The target is the gliding motility protein GldC.

Target sequence, whose residues carry no prefix: MKKSEIRFSIALDDQKVPEAISWQATDAGQDIHFAKAINISIWDRNADGTMKIDLWTKDMPTDAMKYFVVDTIGSMAETIITATSDQKMAAKMRALCQELTDYLEEQGQDDRPNL

Starting antibody Fv, with heavy (H:) and light (L:) chains each numbered sequentially: VH: EVQLVQSGAEVKKPGASVKVSCKASGYTFTDSEAYWVRQAPGQGLEWIGEINPLTGRTNFNEKFKSRATLTVDTSTSTAYLELSSLRSEDTAVYYCARIYAERYWGQGTLVTVSS VL: DIQMTQSPSSLSASVGDRVTITCKASQNINSNLAWFQQKPGKAPKGLIYSASIRRSGVPSRFSGSGSGTDFTLTISSLQPEDFATYYCQQYLYGPYTFGQGTKVEIK

The two are predicted to dock like this:
């Protein structure tokens, strides 16, 4: 039996707020990686529900958090294709990613000159 | 009206230092990381490093780590790149850019190192 | 360092042509790839991030695809304003390296 392991370590400050997130995987050998945010969704084998673990550090920029969410939705669209072959669901998720990107970048102003 | 406005062109001798500024406007400066890229004449793009303006934390291309310093002044919404021990190979246009939330770059700062 | 290799280094095409530019990463970067456009004398502009998500205002004729190590930028119908140099960039692990660029010239 071959095992694969992913380990997360969360350093907390005095207020119990994540200050550092590190992770390590058996496929990455001894490499330790640092993250500013994680999203974990778990479908428990004994339940028909989703457990969520979402953490981010104090130095996660606000704009980065928004883009991290858009990327996550896009990755889930690929997962739906791979796991279920549901092209229509994936297309709707990718369309949402585009809509959110347009929204986020409107807040930063139109780059077209007003001449 | 998001803008990144860089300081003017510089001419330096080998061994000197240069400090390029990048003044941001039209967005909350601490919401996004800033990064620096350079482009030698007729060449491609080379990533130098990035800085988190909220925490001051930096990440560098190892090629530049011993000679580059990234700082911010949040009271003026300005990022700075300082490059020391200049060589003729450092002749390039230096760009600042905003990570995640914008597709805008600064207009570029030409640094010429002449022997 | 993760090396990014673009192909071709340059190409010439006519208005209306379909143009394809490829980018190969030296190791798996998942979908952490951006595409940039740069016109002569100008700063680069972001086109696509996360391999396939267009930046706001980027025309729909630009599309990106791929994951892992092999990525493609496609311009479905080349326009005169698309004359530029295109760069890919990986942003999974520092240094966040660029490809060497692909110059697109209009015949």
């Amino acid at each position: 039996m071959k095992k694969s392991e992913i380990r997360f370590s969360i350093a907390l400050d005095d207020q119990k707020v994540p200050e550092a997130i590190s992770w390590q995987a058996t496929d990455a050998g001894q490499d330790i990686h640092f993250a500013k945010a994680i999203n974990i969704s778990i479908w428990d084998r004994n339940a028909d529900g989703t457990m969520k673990i979402d953490l981010w550090t104090k130095d996660m920029p606000t704009d980065a958090m928004k883009y991290f969410v858009v990327d996550t939705i896009g990755s889930m669209a690929e997962t739906i294709i791979t796991a279920t072959s549901d092209q229509k669901m994936a297309a709707k998720m990718r369309a949402l990613c585009q809509e959110l990107t347009d929204y986020l970048e409107e807040q930063g102003q139109d780059d077209r000159p007003n001449l | 009206e998001v803008q990144l406005v860089q300081s003017g062109a510089e001419v330096k001798k080998p061994g000197a230092s240069v400090k390029v500024s990048c003044k941001a406007s039209g967005y909350t400066f601490t919401d996004s990381e800033a990064y620096w890229v350079r482009q030698a004449p007729g060449q491609g793009l080379e990533w130098i490093g990035e800085i988190n303006p909220l925490t001051g934390r930096t990440n560098f291309n190892e090629k530049f780590k011993s000679r580059a310093t990234l700082t911010v002044d949040t009271s003026t919404s300005t990022a700075y790149l300082e490059l020391s021990s200049l060589r003729s190979e450092d002749t390039a246009v230096y760009y600042c850019a905003r990570i995640y939330a914008e597709r805008y770059w600064g207009q570029g700062t030409l640094v010429t190192v002449s022997s | 360092d993760i090396q990014m290799t673009q192909s071709p280094s340059s190409l010439s095409a006519s208005v209306g042509d379909r143009v394809t530019i490829t980018c190969k990463a030296s190791q798996n970067i998942n979908s952490n790839l951006a595409w940039f456009q740069q016109k002569p004398g100008k700063a680069p502009k972001g086109l696509i991030y996360s391999a396939s998500i267009r930046r706001s205002g980027v025309p729909s004729r630009f599309s990106g695809s791929g994951s892992g190590t092999d990525f493609t930028l496609t311009i479905s119908s080349l326009q005169p304003e698309d004359f530029a140099t295109y760069y890919c960039q990986q942003y999974l692990y520092g240094p966040y390296t660029f490809g060497q660029g692909t110059k697109v010239e209009i015949k």

Nothing here is measured in a lab: every structure and every outcome is a computed prediction.

Q: If we make H:S32R/H:R103Q, do we lose affinity?

A: Yes, predicted affinity falls sharply. In the starting design, H:S32 in CDR-H1 hydrogen bonds to D63, while H:R103 in CDR-H3 only grazes E105 and Q109. Arginine may be too bulky at H:32, but the variant cannot be placed reliably on the target, so the cause stays open. The starting design remains the current lead.

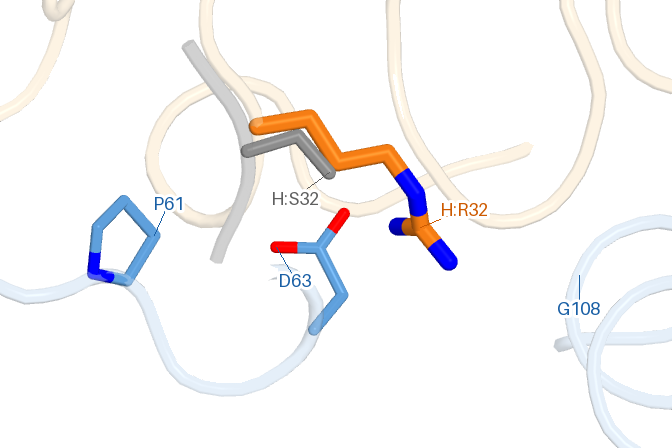
H:S32R near P61, D63 and G108, with the old side chain gray, the new one orange and target residues blue. These views use one predicted model apiece and draw its polar contacts as dashes; the text counts only contacts that most of the models share.

Q: Is H:D31V/H:R98E predicted to be the better binder?

A: No, it is predicted to be far worse. H:D31 in CDR-H1 rests against T62 and makes a backbone hydrogen bond with D63, and H:R98 in CDR-H3 forms a salt bridge with D63. Glutamate there could turn attraction into repulsion, though no dependable pose emerges to show it.

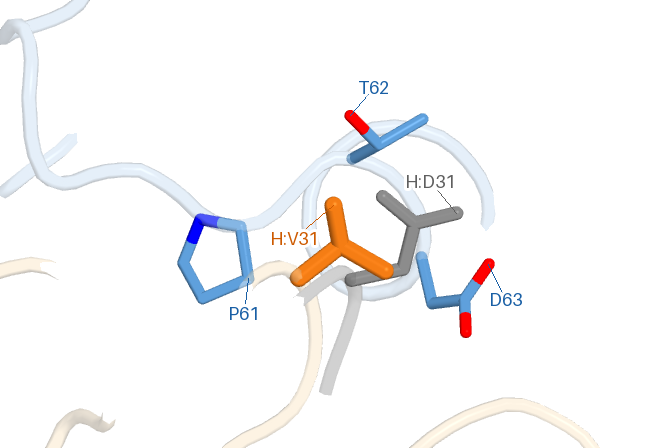
H:D31V laid onto the earlier design's pose, near P61, T62 and D63.

Q: Should we prioritize H:E102D/L:S31A?

A: There is no particular reason to, as predicted binding is about unchanged. Neither H:102 in CDR-H3 nor L:31 in CDR-L1 keeps steady contact with the target, before or after, which probably explains the tolerance. We keep the current lead.

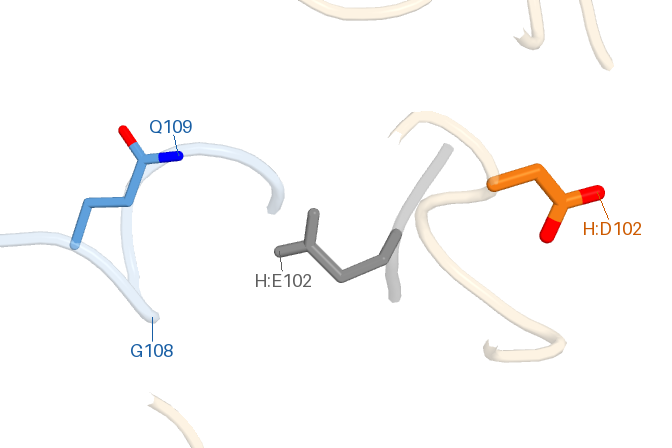
H:E102D with G108 and Q109.

Q: Can we order L:Y49G/L:S50D without worrying about losing binding?

A: No, binding is expected to drop steeply. The framework residue L:Y49 lies against Y67 and T101 and hydrogen bonds to T101, while L:S50 in CDR-L2 hydrogen bonds to D71. Glycine removes the ring, and aspartate would face another acid. Either could hurt, and the model finds no convincing way to dock the variant.

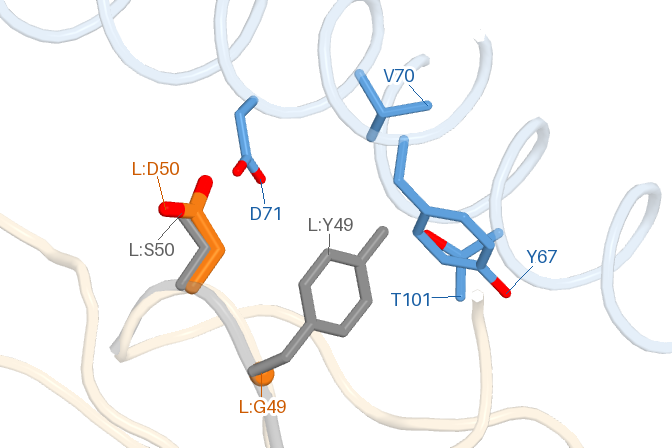
L:Y49G/L:S50D laid onto the earlier design's pose, near Y67, V70, D71 and T101.

Q: Does H:L54D/L:S56Y strengthen the hold on the target?

A: Yes, predicted binding strengthens, and this variant becomes the current lead. L:S56 in CDR-L2 touches only E105. Tyrosine keeps the backbone hydrogen bond to E105 and spreads across D102, E105, E106 and Q109, plausibly because a broad ring can cover a polar helix face without adding charge.

In CDR-H2, H:L54 just brushes K58, and the aspartate has no steady partner. Nearby, however, H:N52 and H:T55 gain hydrogen bonds to D59, so either mutation may contribute.

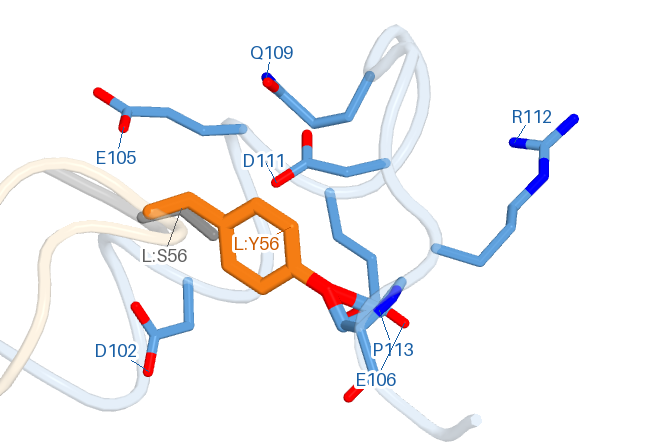
L:S56Y with D102, E105, E106 and Q109.

Q: If we make H:E102M/L:I53L, do we lose affinity?

A: No, we are predicted to gain it, and both mutations join the current lead. In CDR-L2, L:I53 contacts C97 and T101, whereas leucine contacts C97 and Q98. H:102 still has no steady contact, though removing its charge may suit this acidic target.

Elsewhere, H:Y100 gains a hydrogen bond to D71, H:R103 to the E105 backbone, and the H:D31 backbone to that of T62. Meanwhile D63 loses its bonds to H:S32 and H:R98. The benefit may lie in this resettling, and we cannot assign it to either mutation.

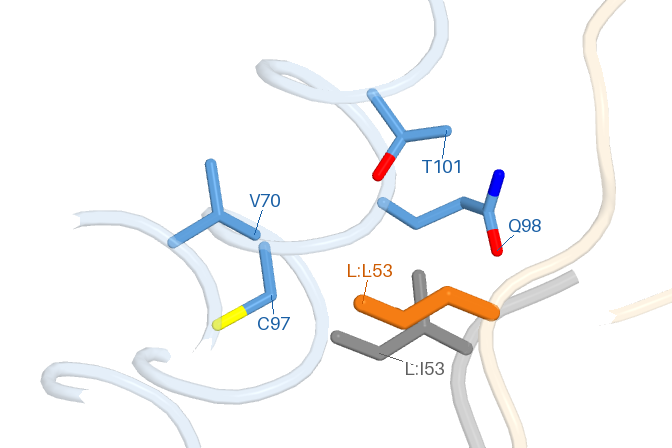
L:I53L with V70, C97, Q98 and T101.

Q: Is H:E33I/H:I99E predicted to bind better?

A: No, it is predicted to be comparable, so the current lead stays. Isoleucine at H:33 in CDR-H1 keeps the contact with P61 and gives up a salt bridge to K36, but also removes a negative charge near D59. Glutamate at H:99 in CDR-H3 loses the packing on Y67, while H:Y100 gains contacts with D63 and A64. These changes may cancel.

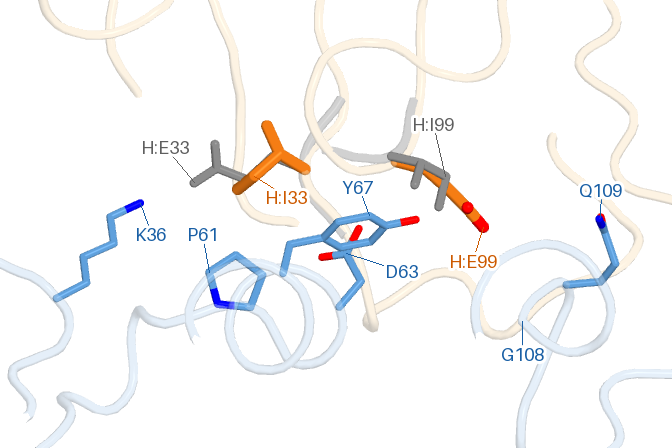
H:E33I/H:I99E with K36, P61, D63 and Y67.

Q: Should we prioritize H:R103I/L:R55K?

A: No, predicted binding falls a long way. In the current lead, H:R103 and L:R55 in CDR-L2 each form a salt bridge with E105. Isoleucine loses steady contact altogether, and lysine touches E105 without bridging to it. H:Y100 also loses its bond to D71. Positive charge alone seems insufficient, perhaps because arginine's reach and flat tip fit this carboxylate better.

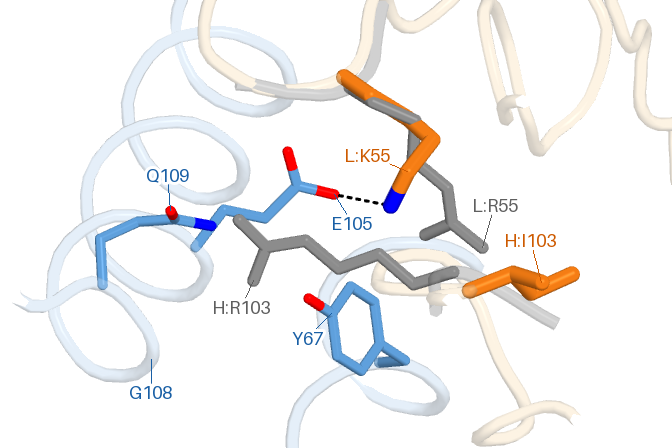
H:R103I/L:R55K with Y67, E105, G108 and Q109.

Q: Can we order H:I99E/L:G94L without fear of losing binding?

A: Yes, predicted binding holds steady, though the current lead is not displaced. H:E99 again gives up Y67 and here sits near the like-charged D63, while H:Y100 gains a backbone hydrogen bond to D63. L:94 in CDR-L3 makes no lasting contact as either residue. Tolerance of H:I99E in both pairings suggests that the isoleucine's packing is dispensable.

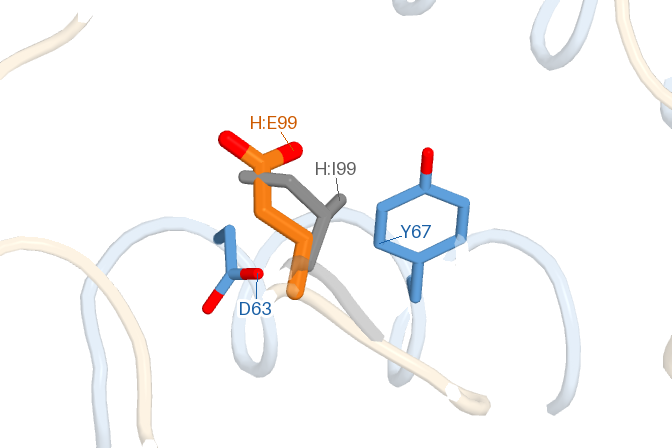
H:I99E with D63 and Y67.

Q: Does H:R57D/L:Y56V tighten the grip on the target?

A: No, modelled binding gets much weaker. H:R57 in CDR-H2 forms a salt bridge with D59. Aspartate puts a like charge there, and the hydrogen bonds from H:N52 and H:T55 to D59 disappear too. Valine at L:56 keeps most of the tyrosine's contacts but misses Q109. The charge reversal looks the likelier cause, although it is not tested alone.

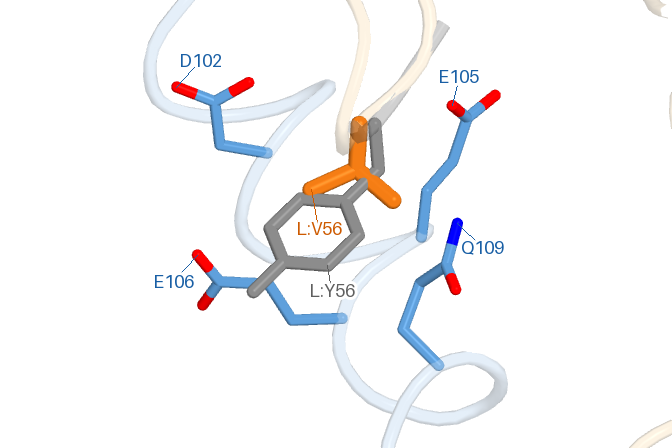
L:Y56V with D102, E105, E106 and Q109.

Q: If we make L:L53P/L:Y56R, does affinity suffer?

A: Yes, the predicted loss is large. Proline loses C97, only skims Q98 and T101, and may strain CDR-L2. Arginine might seem ideal beside an acidic helix, yet it forms no salt bridge. It keeps E105 and E106 but loses D102 and Q109, and H:Y104 in CDR-H3 loses its hydrogen bond to Q109.

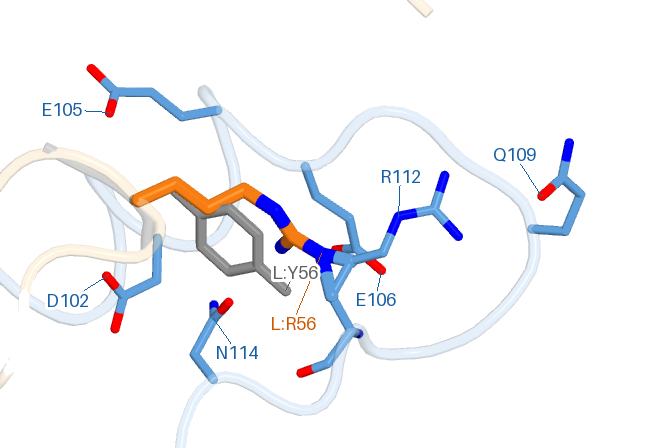
L:Y56R with D102, E105, E106 and Q109.

Q: Is L:R55H/L:Y56S the better binder in the prediction?

A: No, it is predicted to be worse. Histidine still reaches E105, but with a hydrogen bond in place of the salt bridge. Serine shrinks the contact at L:56 back to E105 alone. Both changes plausibly loosen the hold on this helix.

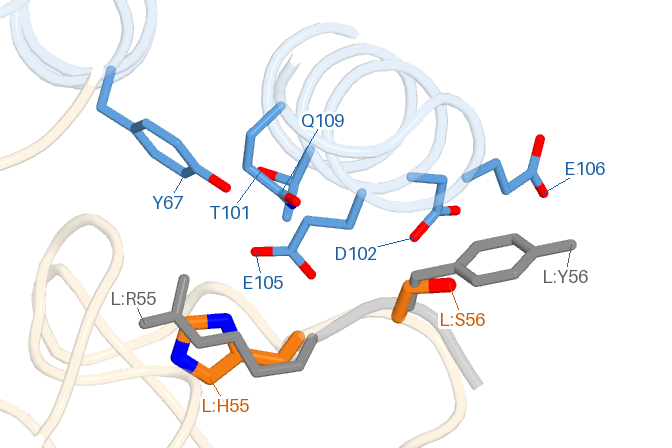
L:R55H/L:Y56S with D102, E105, E106 and Q109.

Q: Should H:D31E/L:R55Y be a priority?

A: No, predicted binding drops heavily. Glutamate at H:31 preserves the packing on T62 and the backbone bonds to T62 and D63. Tyrosine at L:55 leans on E105 but cannot form a salt bridge, and the hydrogen bonds from H:Y100 to D71 and from H:R103 to the E105 backbone are lost. Suspicion falls on L:R55Y, as every variant replacing this arginine fares worse.

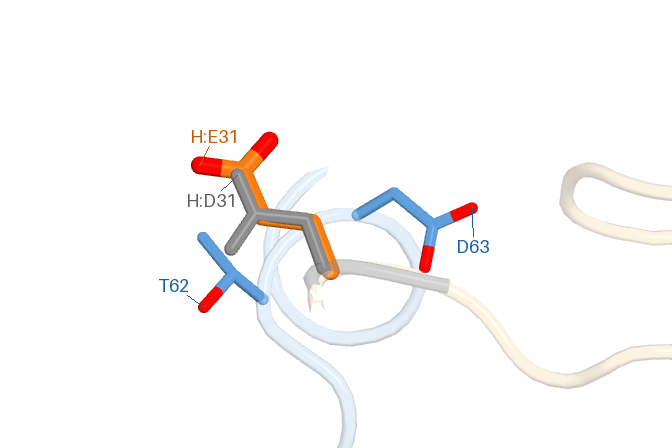
H:D31E with T62 and D63.

Q: Can we order H:S32T/H:N52R without risking binding?

A: No, binding is expected to drop. H:32 makes only glancing contact as serine or threonine. H:N52, however, hydrogen bonds to both the backbone and side chain of D59, whereas arginine lies against P61 instead, and H:T55 loses D59 as well. A short polar side chain seems to fit here better than a long positive one.

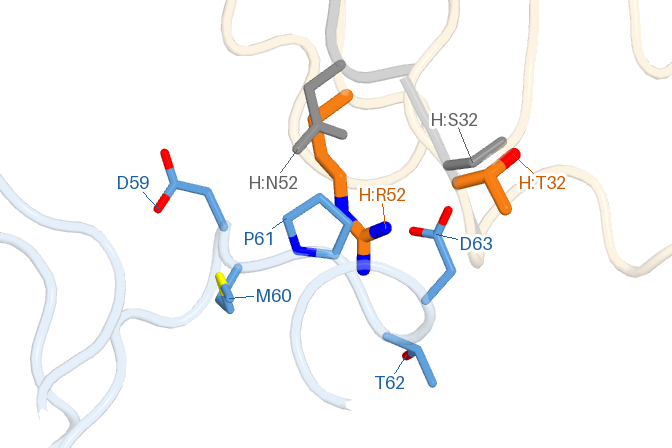
H:S32T/H:N52R with D59, P61 and D63.

Q: Does H:I99G/L:Y56S strengthen binding?

A: No, predicted binding weakens. Glycine gives up Y67, and serine again touches only E105. H:D31 also lets go of T62, and H:Y104 of Q109. Since H:99 tolerates glutamate, the missing tyrosine is a reasonable suspect, but glycine could also make CDR-H3 too flexible.

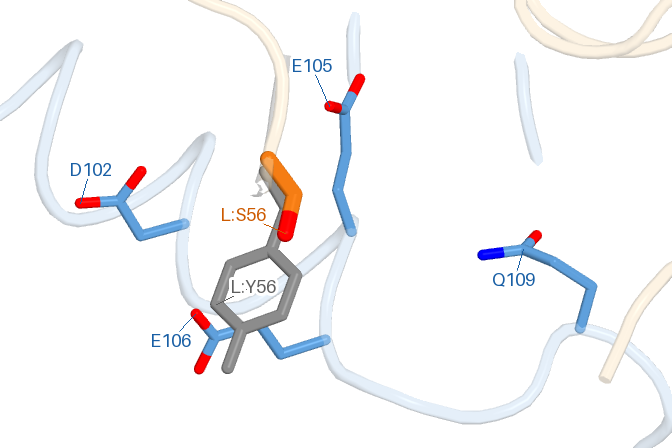
L:Y56S with D102, E105, E106 and Q109.

Q: If we make H:R57K/L:Y56S, do we give up affinity?

A: Yes, predicted affinity falls. Lysine keeps the salt bridge with D59, but loses arginine's packing there, and H:N52 and H:T55 lose hydrogen bonds to that residue. Serine once more leaves D102, E106 and Q109 uncovered. L:Y56S fares worse with each partner tried, which supports the tyrosine without isolating its effect.

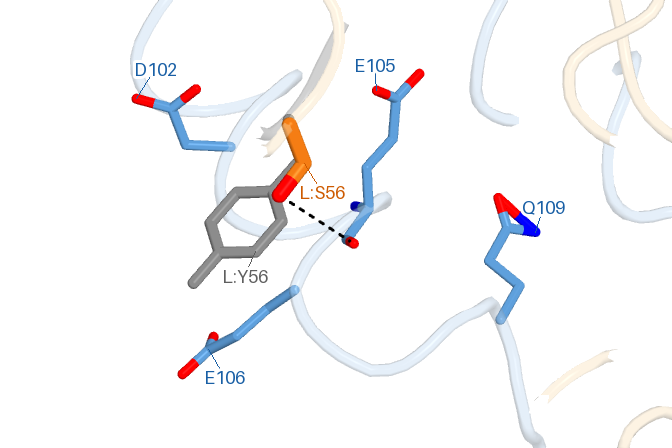
L:Y56S beside D102, E105, E106 and Q109.

The best design overall carries H:L54D/H:E102M/L:I53L/L:S56Y. It is predicted to bind far better than the start, with moderate confidence in the modelled interface.

Final sequence: VH: EVQLVQSGAEVKKPGASVKVSCKASGYTFTDSEAYWVRQAPGQGLEWIGEINPDTGRTNFNEKFKSRATLTVDTSTSTAYLELSSLRSEDTAVYYCARIYAMRYWGQGTLVTVSS VL: DIQMTQSPSSLSASVGDRVTITCKASQNINSNLAWFQQKPGKAPKGLIYSASLRRYGVPSRFSGSGSGTDFTLTISSLQPEDFATYYCQQYLYGPYTFGQGTKVEIK

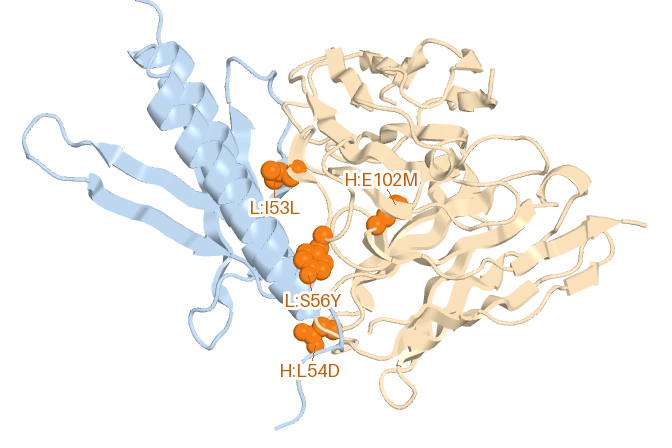
The whole final complex, with the target pale blue, the binder pale orange and side chains that differ from the start as orange spheres.

So what does GldC want from a binder? On the helix running from C97 to G108, the predictions favor arginines at L:55 and H:103 pairing with E105, a broad tyrosine at L:56 covering D102 through Q109, and leucine at L:53 against C97 and Q98. Around Y67 and D71, they favor the rings of L:Y49 and H:Y100 and the small hydroxyl side chain of L:S50. At the D59 loop, they favor short hydrogen-bonding residues at H:52 and H:55, backed by arginine at H:57.

H:33, H:99, H:102, L:31 and L:94 appear more forgiving. The predictions argue against placing acids opposite D59 or D71, shrinking the tyrosines at L:49 and L:56, or putting proline at L:53. They also warn against adding arginine merely because the surface is acidic, since variants introducing it at H:32, H:52 and L:56 all fare worse. Because mutations are always made in pairs, these preferences remain inferences.